A minibinder against a Bacteroidota/Chlorobiota nucleotidyl transferase domain

The target is a polymerase nucleotidyl transferase domain-containing protein from the Bacteroidota/Chlorobiota group.

Target sequence: MSVGNHVLLKELNQLLKARFPNEVVDVVLFGSQVSGHAQKGSDYDILIILKHKADWKIEREISDLCYEIELKFDIITDIHIIGETELPTLRGKQPIFVNAIANGLHG

Starting binder sequence: SRDVRLIYMFFRRFEYLYAFVEQLARNGFAVAQELLDDIEEAYDMMEAVVDEVRESGGRPSDDILDRTDDLQEQLQDLNDRLN

The predicted pose of the binder on its target:
Amino acid sequence: MSVGNHVLLKELNQLLKARFPNEVVDVVLFGSQVSGHAQKGSDYDILIILKHKADWKIEREISDLCYEIELKFDIITDIHIIGETELPTLRGKQPIFVNAIANGLHG
Amino acid sequence: SRDVRLIYMFFRRFEYLYAFVEQLARNGFAVAQELLDDIEEAYDMMEAVVDEVRESGGRPSDDILDRTDDLQEQLQDLNDRLN
């Protein structure tokens, strides 16, 4: 039951942009599914970059949308959300964000 | 369950943030040094929630859900202090 990485990113981009028009900057798949080290059952590590910092309500809505994708494709996602305006701050300098942006598969 | 998935996802976010704040504090970043006690306290509370979910067989009580909501607000506040 393997979903292709580009199919996953396309579906996720469509779902997110339908709900949050003009707010979604990028959707990045990273981690083991991109590096080629994924084992069966490995999580899909996903970074979602929004124009603005998300509050808790927006993060919960995104998590619920991603859960729909998990059910559709029978996968587990590990979702990270950051605002484009946060990228130059210390919060944005966390290795997980920097590495995802530099090395991930951008949707 | 959707609630359990969310609780574990939040725990991983606390793990990443705590590790990062610890590293910055060791490297002399004053803002990180000021955050250490607060992130450690929040991380410990999140760990307790996860442990209780595990003990319940993956059936979070309303108390666990309320505590998770509070911890989500704490995570937002901690992130804001790094912004």

All structures and binding outcomes described here are computed, and none has been measured.

The first candidate changes the binder by Phe20Glu and Leu82Ile, and the calculation strongly disfavors it. In the starting design, Phe20 on the first helix lies against target Lys93, Gln94 and Pro95, while Leu82 on the third helix rests on target Leu90 and Arg91. The candidate has no reliable modelled pose, so the damage cannot be traced to either site. The starting design remains the reference.

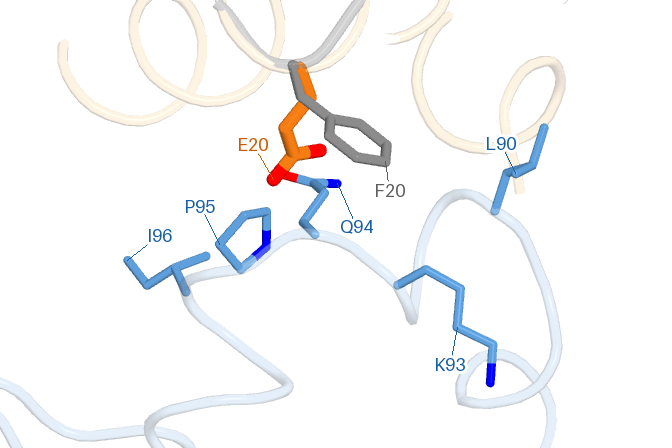
Phe20Glu is laid onto the earlier pose near target Lys93, Gln94 and Pro95, with the old side chain gray, the new one orange and target residues blue. These views use one predicted model apiece and draw its polar contacts as dashes; the text goes by what most predictions agree on, which may be fewer bonds.

The next candidate carries Tyr16Asn and Gln72Met, and predicted affinity increases. Tyr16 lies against target His80 and Ile96, which the smaller asparagine only grazes. Met72 keeps the glutamine's contact with target Trp56 but gives up its hydrogen bond; binder Asp69 now bonds to that tryptophan, and binder Glu73 settles against it. A flexible, nonpolar methionine plausibly suits the indole ring, though neither change is tested alone. This candidate becomes the reference.

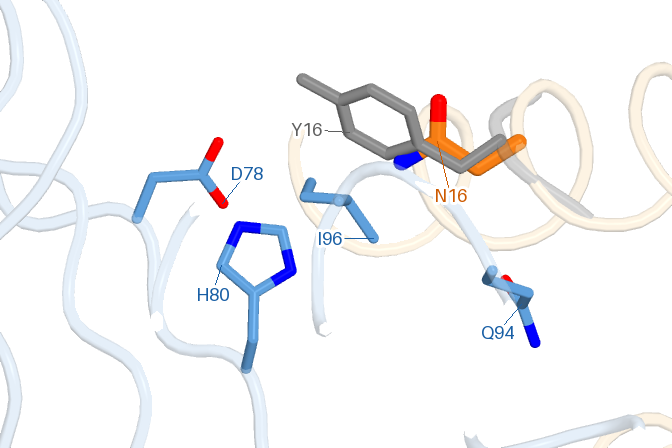
Tyr16Asn is shown with target Asp78, His80, Gln94 and Ile96.

With Arg13Tyr and Asn79Gln, the modelled interaction gets much weaker. Arg13, on the first helix, forms a salt bridge with target Asp78 and a hydrogen bond to the backbone of target Ile79. Tyrosine bonds instead to target Glu59 and the Ile81 backbone, and the binder shifts. Gln79 still touches target Arg91 but lacks the asparagine's hydrogen bond. Removing a positive charge between acidic residues may be costly, and both changes are dropped.

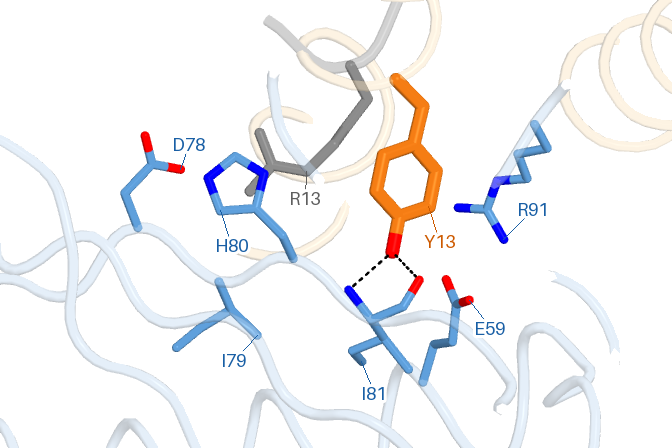
Arg13Tyr is shown among target Glu59, Asp78, Ile79, His80 and Ile81.

A candidate with Arg5Asp and Phe20Asn outperforms the reference in silico. Position 5 trades a salt bridge with target Glu70 for contact and a hydrogen bond with target Tyr67. Position 20 exchanges broad contact with target Leu90, Lys93, Gln94 and Pro95 for a hydrogen bond to Gln94, a natural partner for a small amide. Nearby on the first helix, binder Arg2 gains a salt bridge with target Glu68, and binder Leu6 meets target Tyr67. Both changes enter the reference.

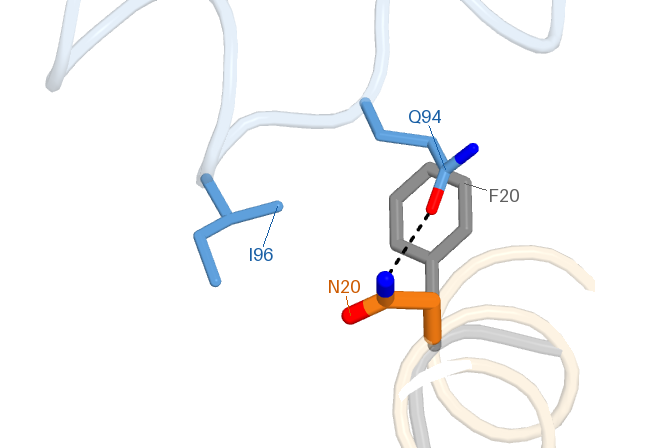
Phe20Asn is shown by target Gln94 and Ile96, with the old binder laid onto the new pose.

Asp5Asn with Leu6Gln is computed to be highly unfavorable. Asn5 stays against target Tyr67 but moves its hydrogen bond to target Glu70. Gln6 leaves the Tyr67 ring, where leucine sits, and bonds to target Arg60, Ser63 and Asp64. Polar groups must shed water to make such bonds, which may repay less than the lost nonpolar contact. The reference is retained.

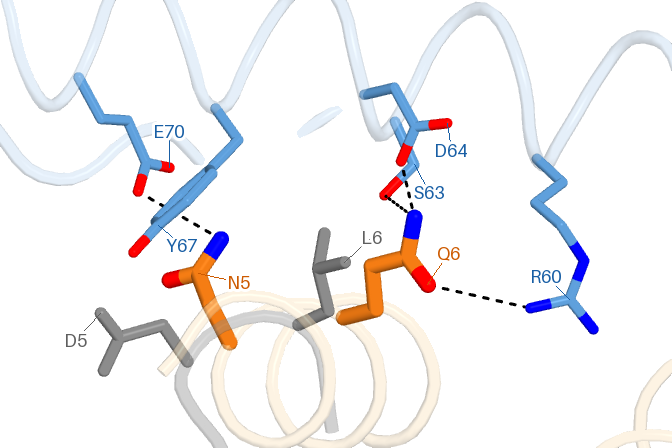
Leu6Gln and Asp5Asn are shown with target Arg60, Ser63, Asp64, Tyr67 and Glu70.

Gln23Met and Leu36Val together leave predicted affinity essentially unchanged. Glutamine and methionine both rest on target Pro95, suggesting that this contact needs no polar tip. Position 36, on the second helix, has no lasting contact with the target in either form. Neither change is kept.

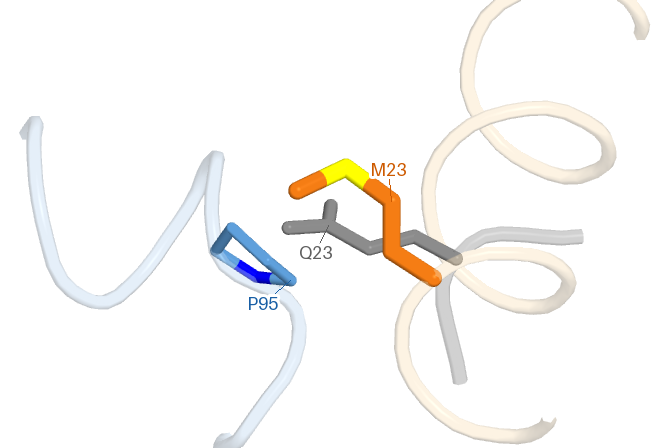
Gln23Met is shown beside target Pro95.

Predicted affinity decreases sharply with Leu6Val and Asp80Tyr. The shorter valine no longer reaches target Tyr67. On the third helix, Asp80 forms a salt bridge with target Lys53, which tyrosine scarcely contacts. Any relief from removing a negative charge near target Glu86 appears too small to offset these losses, and the reference stands.

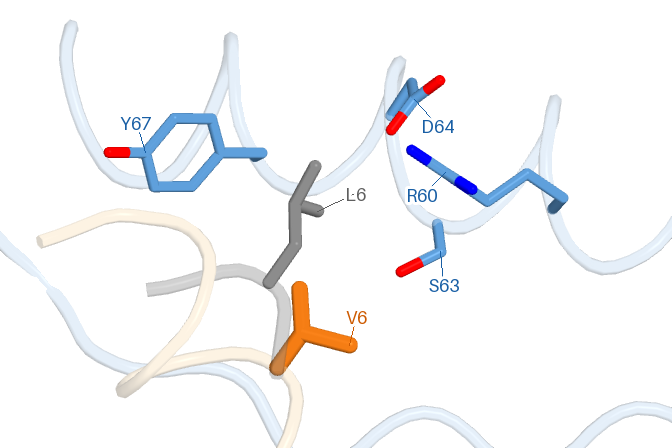
Leu6Val is shown near target Arg60, Ser63, Asp64 and Tyr67.

The pair Phe29Ile and Ala30Pro underperforms badly in silico. Phe29, in the loop after the first helix, lies against target Leu90, while Ala30 begins the second helix without a steady target contact. No dependable pose emerges. Isoleucine may fit poorly where the ring sits, or proline may distort the turn. Both are discarded.

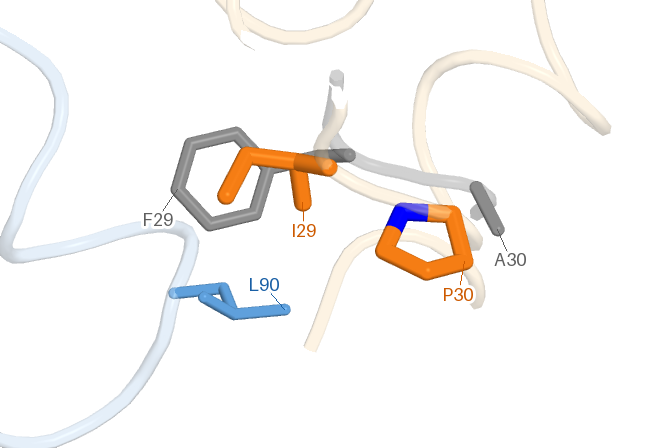
Phe29Ile and Ala30Pro are shown near target Leu90.

For Asp5Arg with Ile64Val, the modelled interaction is about as strong as before. Arginine gives up the hydrogen bond to target Tyr67 but still touches the ring, and it reaches target Ile76, Glu70 and the Thr77 backbone. Its salt bridge with Glu70 replaces one made by binder Arg12, which may explain the even exchange. Position 64 stays clear of the target, and the reference is unchanged.

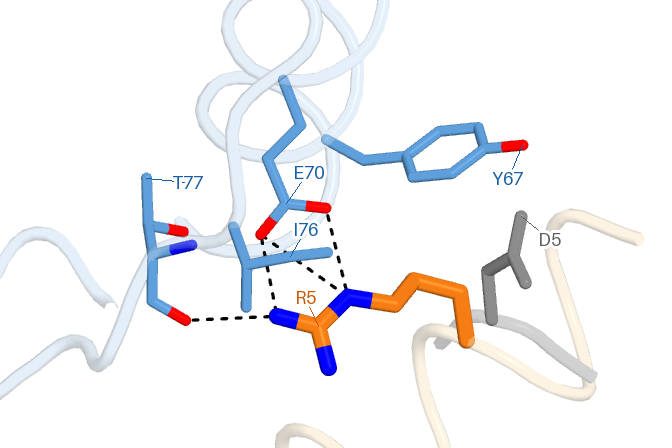
Asp5Arg is shown with target Tyr67, Glu70, Ile76 and Thr77.

The calculation strongly disfavors Asn20Phe combined with Ile39Leu. The restored ring again covers target Leu90, Lys93, Gln94 and Pro95, but the hydrogen bond to Gln94 goes. Farther along the helix, binder Asp5 loses target Tyr67 and binder Arg2 loses target Glu68. Position 39 makes no steady target contact, so the bulky ring is the likelier cause. The candidate is set aside.

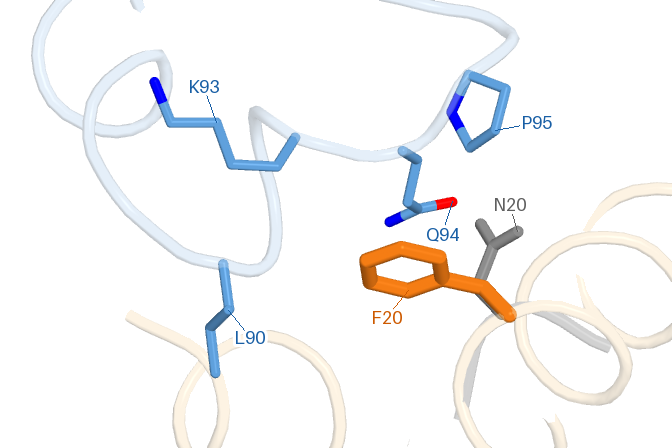
Asn20Phe is shown by target Leu90, Lys93, Gln94 and Pro95, with the old binder laid onto the new pose.

When Asn20Phe is paired with Leu75Met, predicted affinity again decreases steeply. Position 75 has no regular target partner, and the same contacts of binder Arg2 and Asp5 disappear. The repetition suggests that phenylalanine changes how the whole first helix sits, and that Phe20Asn contributes much of the earlier gain. The reference keeps Asn20 and Leu75.

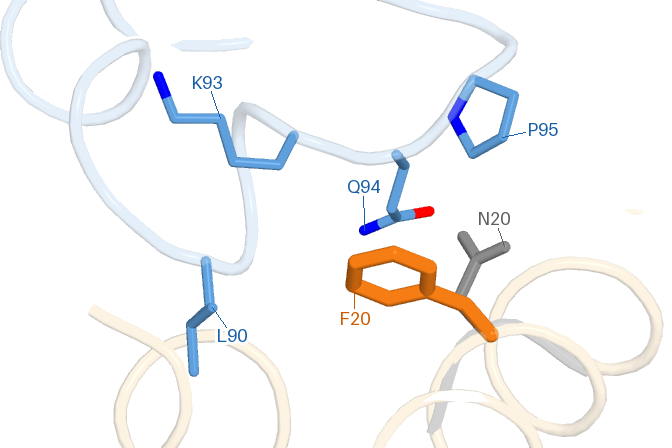
Asn20Phe is shown against target Leu90, Lys93, Gln94 and Pro95, with the old binder overlaid on the new pose.

Asp5Arg with Asp69Glu is computed to be roughly neutral. Arg5 again takes over target Glu70, while binder Arg12 turns to target Asp43 and Asp78. The longer Glu69 rests on target Trp56, which aspartate only brushes, without evident benefit. Position 5 thus seems to accept either charge, and neither change is adopted.

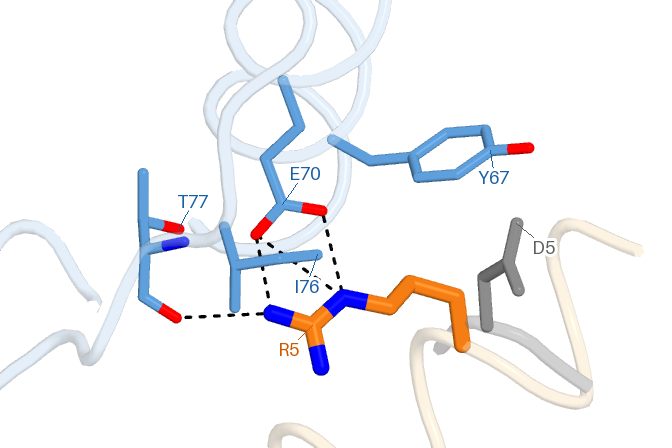
Asp5Arg is shown alongside target Tyr67, Glu70, Ile76 and Thr77.

Arg13Gln together with Phe29Ile is computed to be very unfavorable. In the reference, Arg13 forms a salt bridge with target Glu59 and hydrogen bonds to target Ser63 and the Ile79 backbone. Glutamine is shorter and uncharged, and the Phe29 ring on target Leu90 is removed as well. Without a credible pose the two effects cannot be separated, and the reference holds.

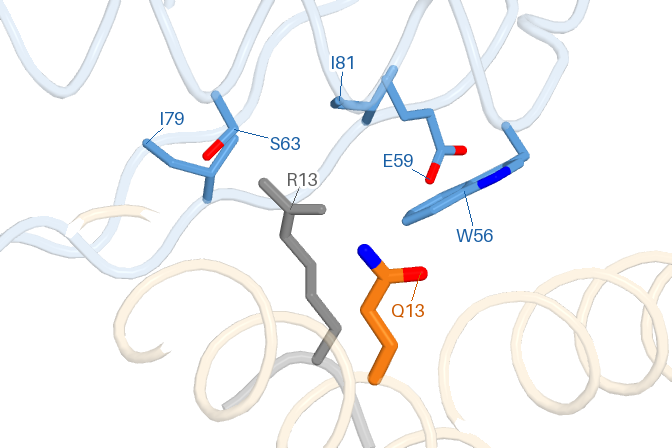
Arg13Gln is shown with target Trp56, Glu59, Ser63, Ile79 and Ile81.

Combining Arg13Gln with Asn83Gln makes the modelled interaction far weaker. Gln13 hardly reaches target Glu59 and makes none of the arginine's bonds. At the binder's C-terminus, Asn83 bonds to both target Glu86 and Thr89, whereas glutamine keeps only Glu86. Each change thins a polar network, so both may contribute, and neither is carried forward.

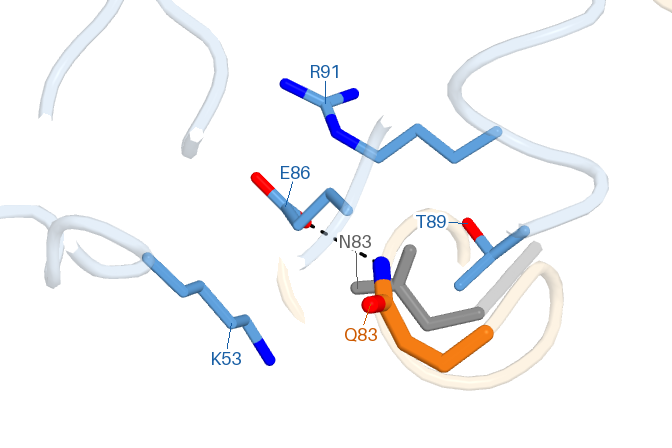
Asn83Gln is shown with target Lys53, Glu86, Thr89 and Arg91.

A candidate bearing Glu73Lys and Asn79Phe falls far below the reference in silico. On the third helix, Glu73 lies against target Trp56 and Asn79 against target Arg91. The candidate cannot be placed with confidence. Charge reversal near target Lys53 and Arg60, or crowding at Arg91, could be responsible. Both changes are dropped.

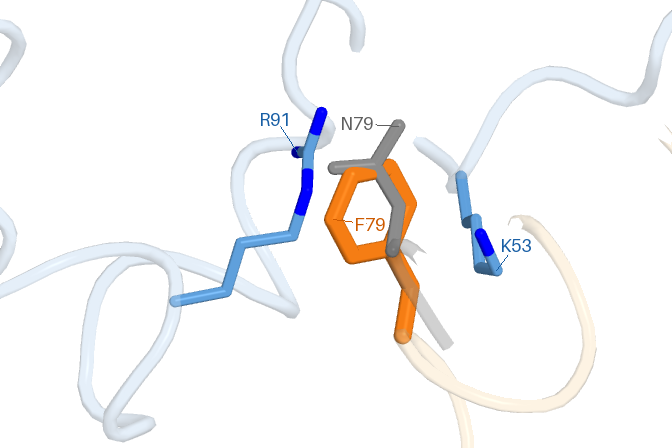
Asn79Phe is shown near target Lys53 and Arg91.

Phe29Leu with Asp80Glu is heavily disfavored by the calculation. Leucine preserves nonpolar character at the position facing target Leu90, and glutamate preserves the charge facing target Lys53, yet no trustworthy pose results. Shape and reach may matter as much as chemical class at one or both sites. The reference is kept.

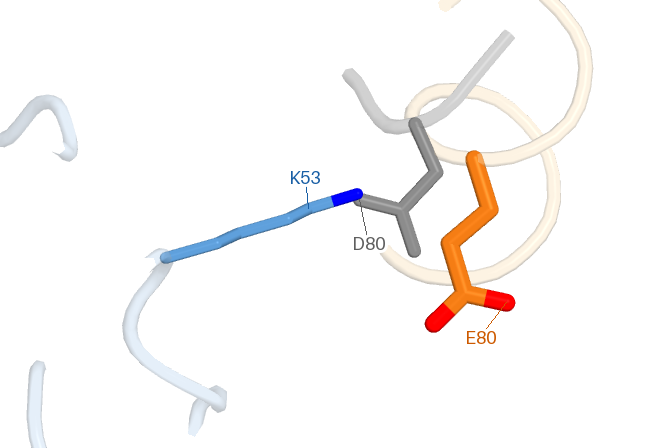
Asp80Glu is shown beside target Lys53.

With Leu24Val and Asn83His, predicted affinity decreases greatly. Leu24, on the first helix, contacts target Leu90 and Gln94, and valine has less reach. Histidine puts a ring where the Asn83 amide bonds to target Glu86 and Thr89. The pose is too uncertain to show which matters, and neither change is retained.

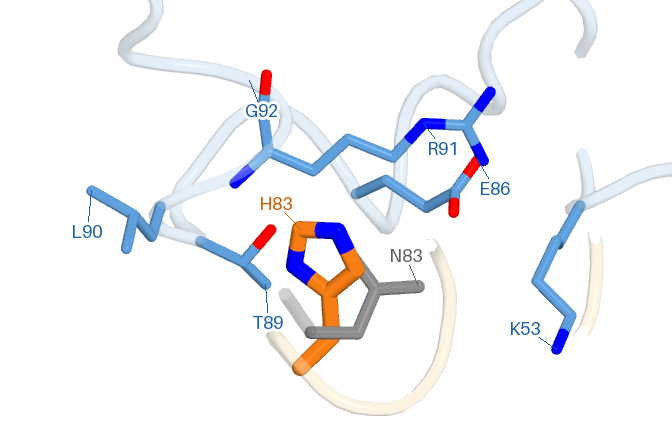
Asn83His is laid onto the earlier pose near target Glu86, Thr89, Leu90 and Arg91.

The best design overall carries Arg5Asp, Tyr16Asn, Phe20Asn and Gln72Met. It far outperforms the starting design in silico, and its interface is predicted with confidence.

Final binder sequence: SRDVDLIYMFFRRFENLYANVEQLARNGFAVAQELLDDIEEAYDMMEAVVDEVRESGGRPSDDILDRTDDLMEQLQDLNDRLN

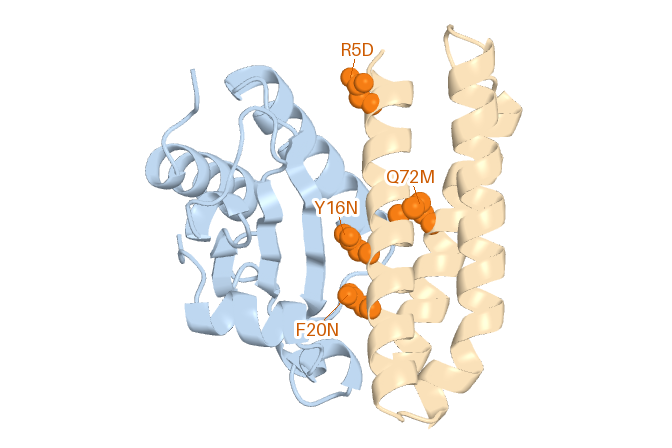
The final complex is shown with the target pale blue, the binder pale orange and side chains that differ from the start as orange spheres.

The predictions favor a binder that meets this target with its first and third helices, although paired changes make single-residue preferences inferences. On the first helix, they favor a long, positive arginine at 13 for target Glu59, Ser63 and the Ile79 backbone, and a small neutral amide at 20 for target Gln94. Leucine at 6 suits target Tyr67, and the small Asn16 bonds to target Asp78. Position 5 tolerates aspartate or arginine, and position 23 glutamine or methionine.

Around target Leu90, the predictions favor keeping binder Leu24, Phe29 and Leu82. On the third helix and its tail, they favor Met72 and Glu73 against target Trp56, Asn79 against target Arg91, Asp80 opposite target Lys53, and Asn83 bridging target Glu86 and Thr89. They argue against phenylalanine at 20, a shorter or polar residue at 6, and the tested replacements for Arg13, Phe29, Asp80 and Asn83, even conservative ones. Extra contact area or extra hydrogen bonds at one position do not by themselves raise predicted affinity.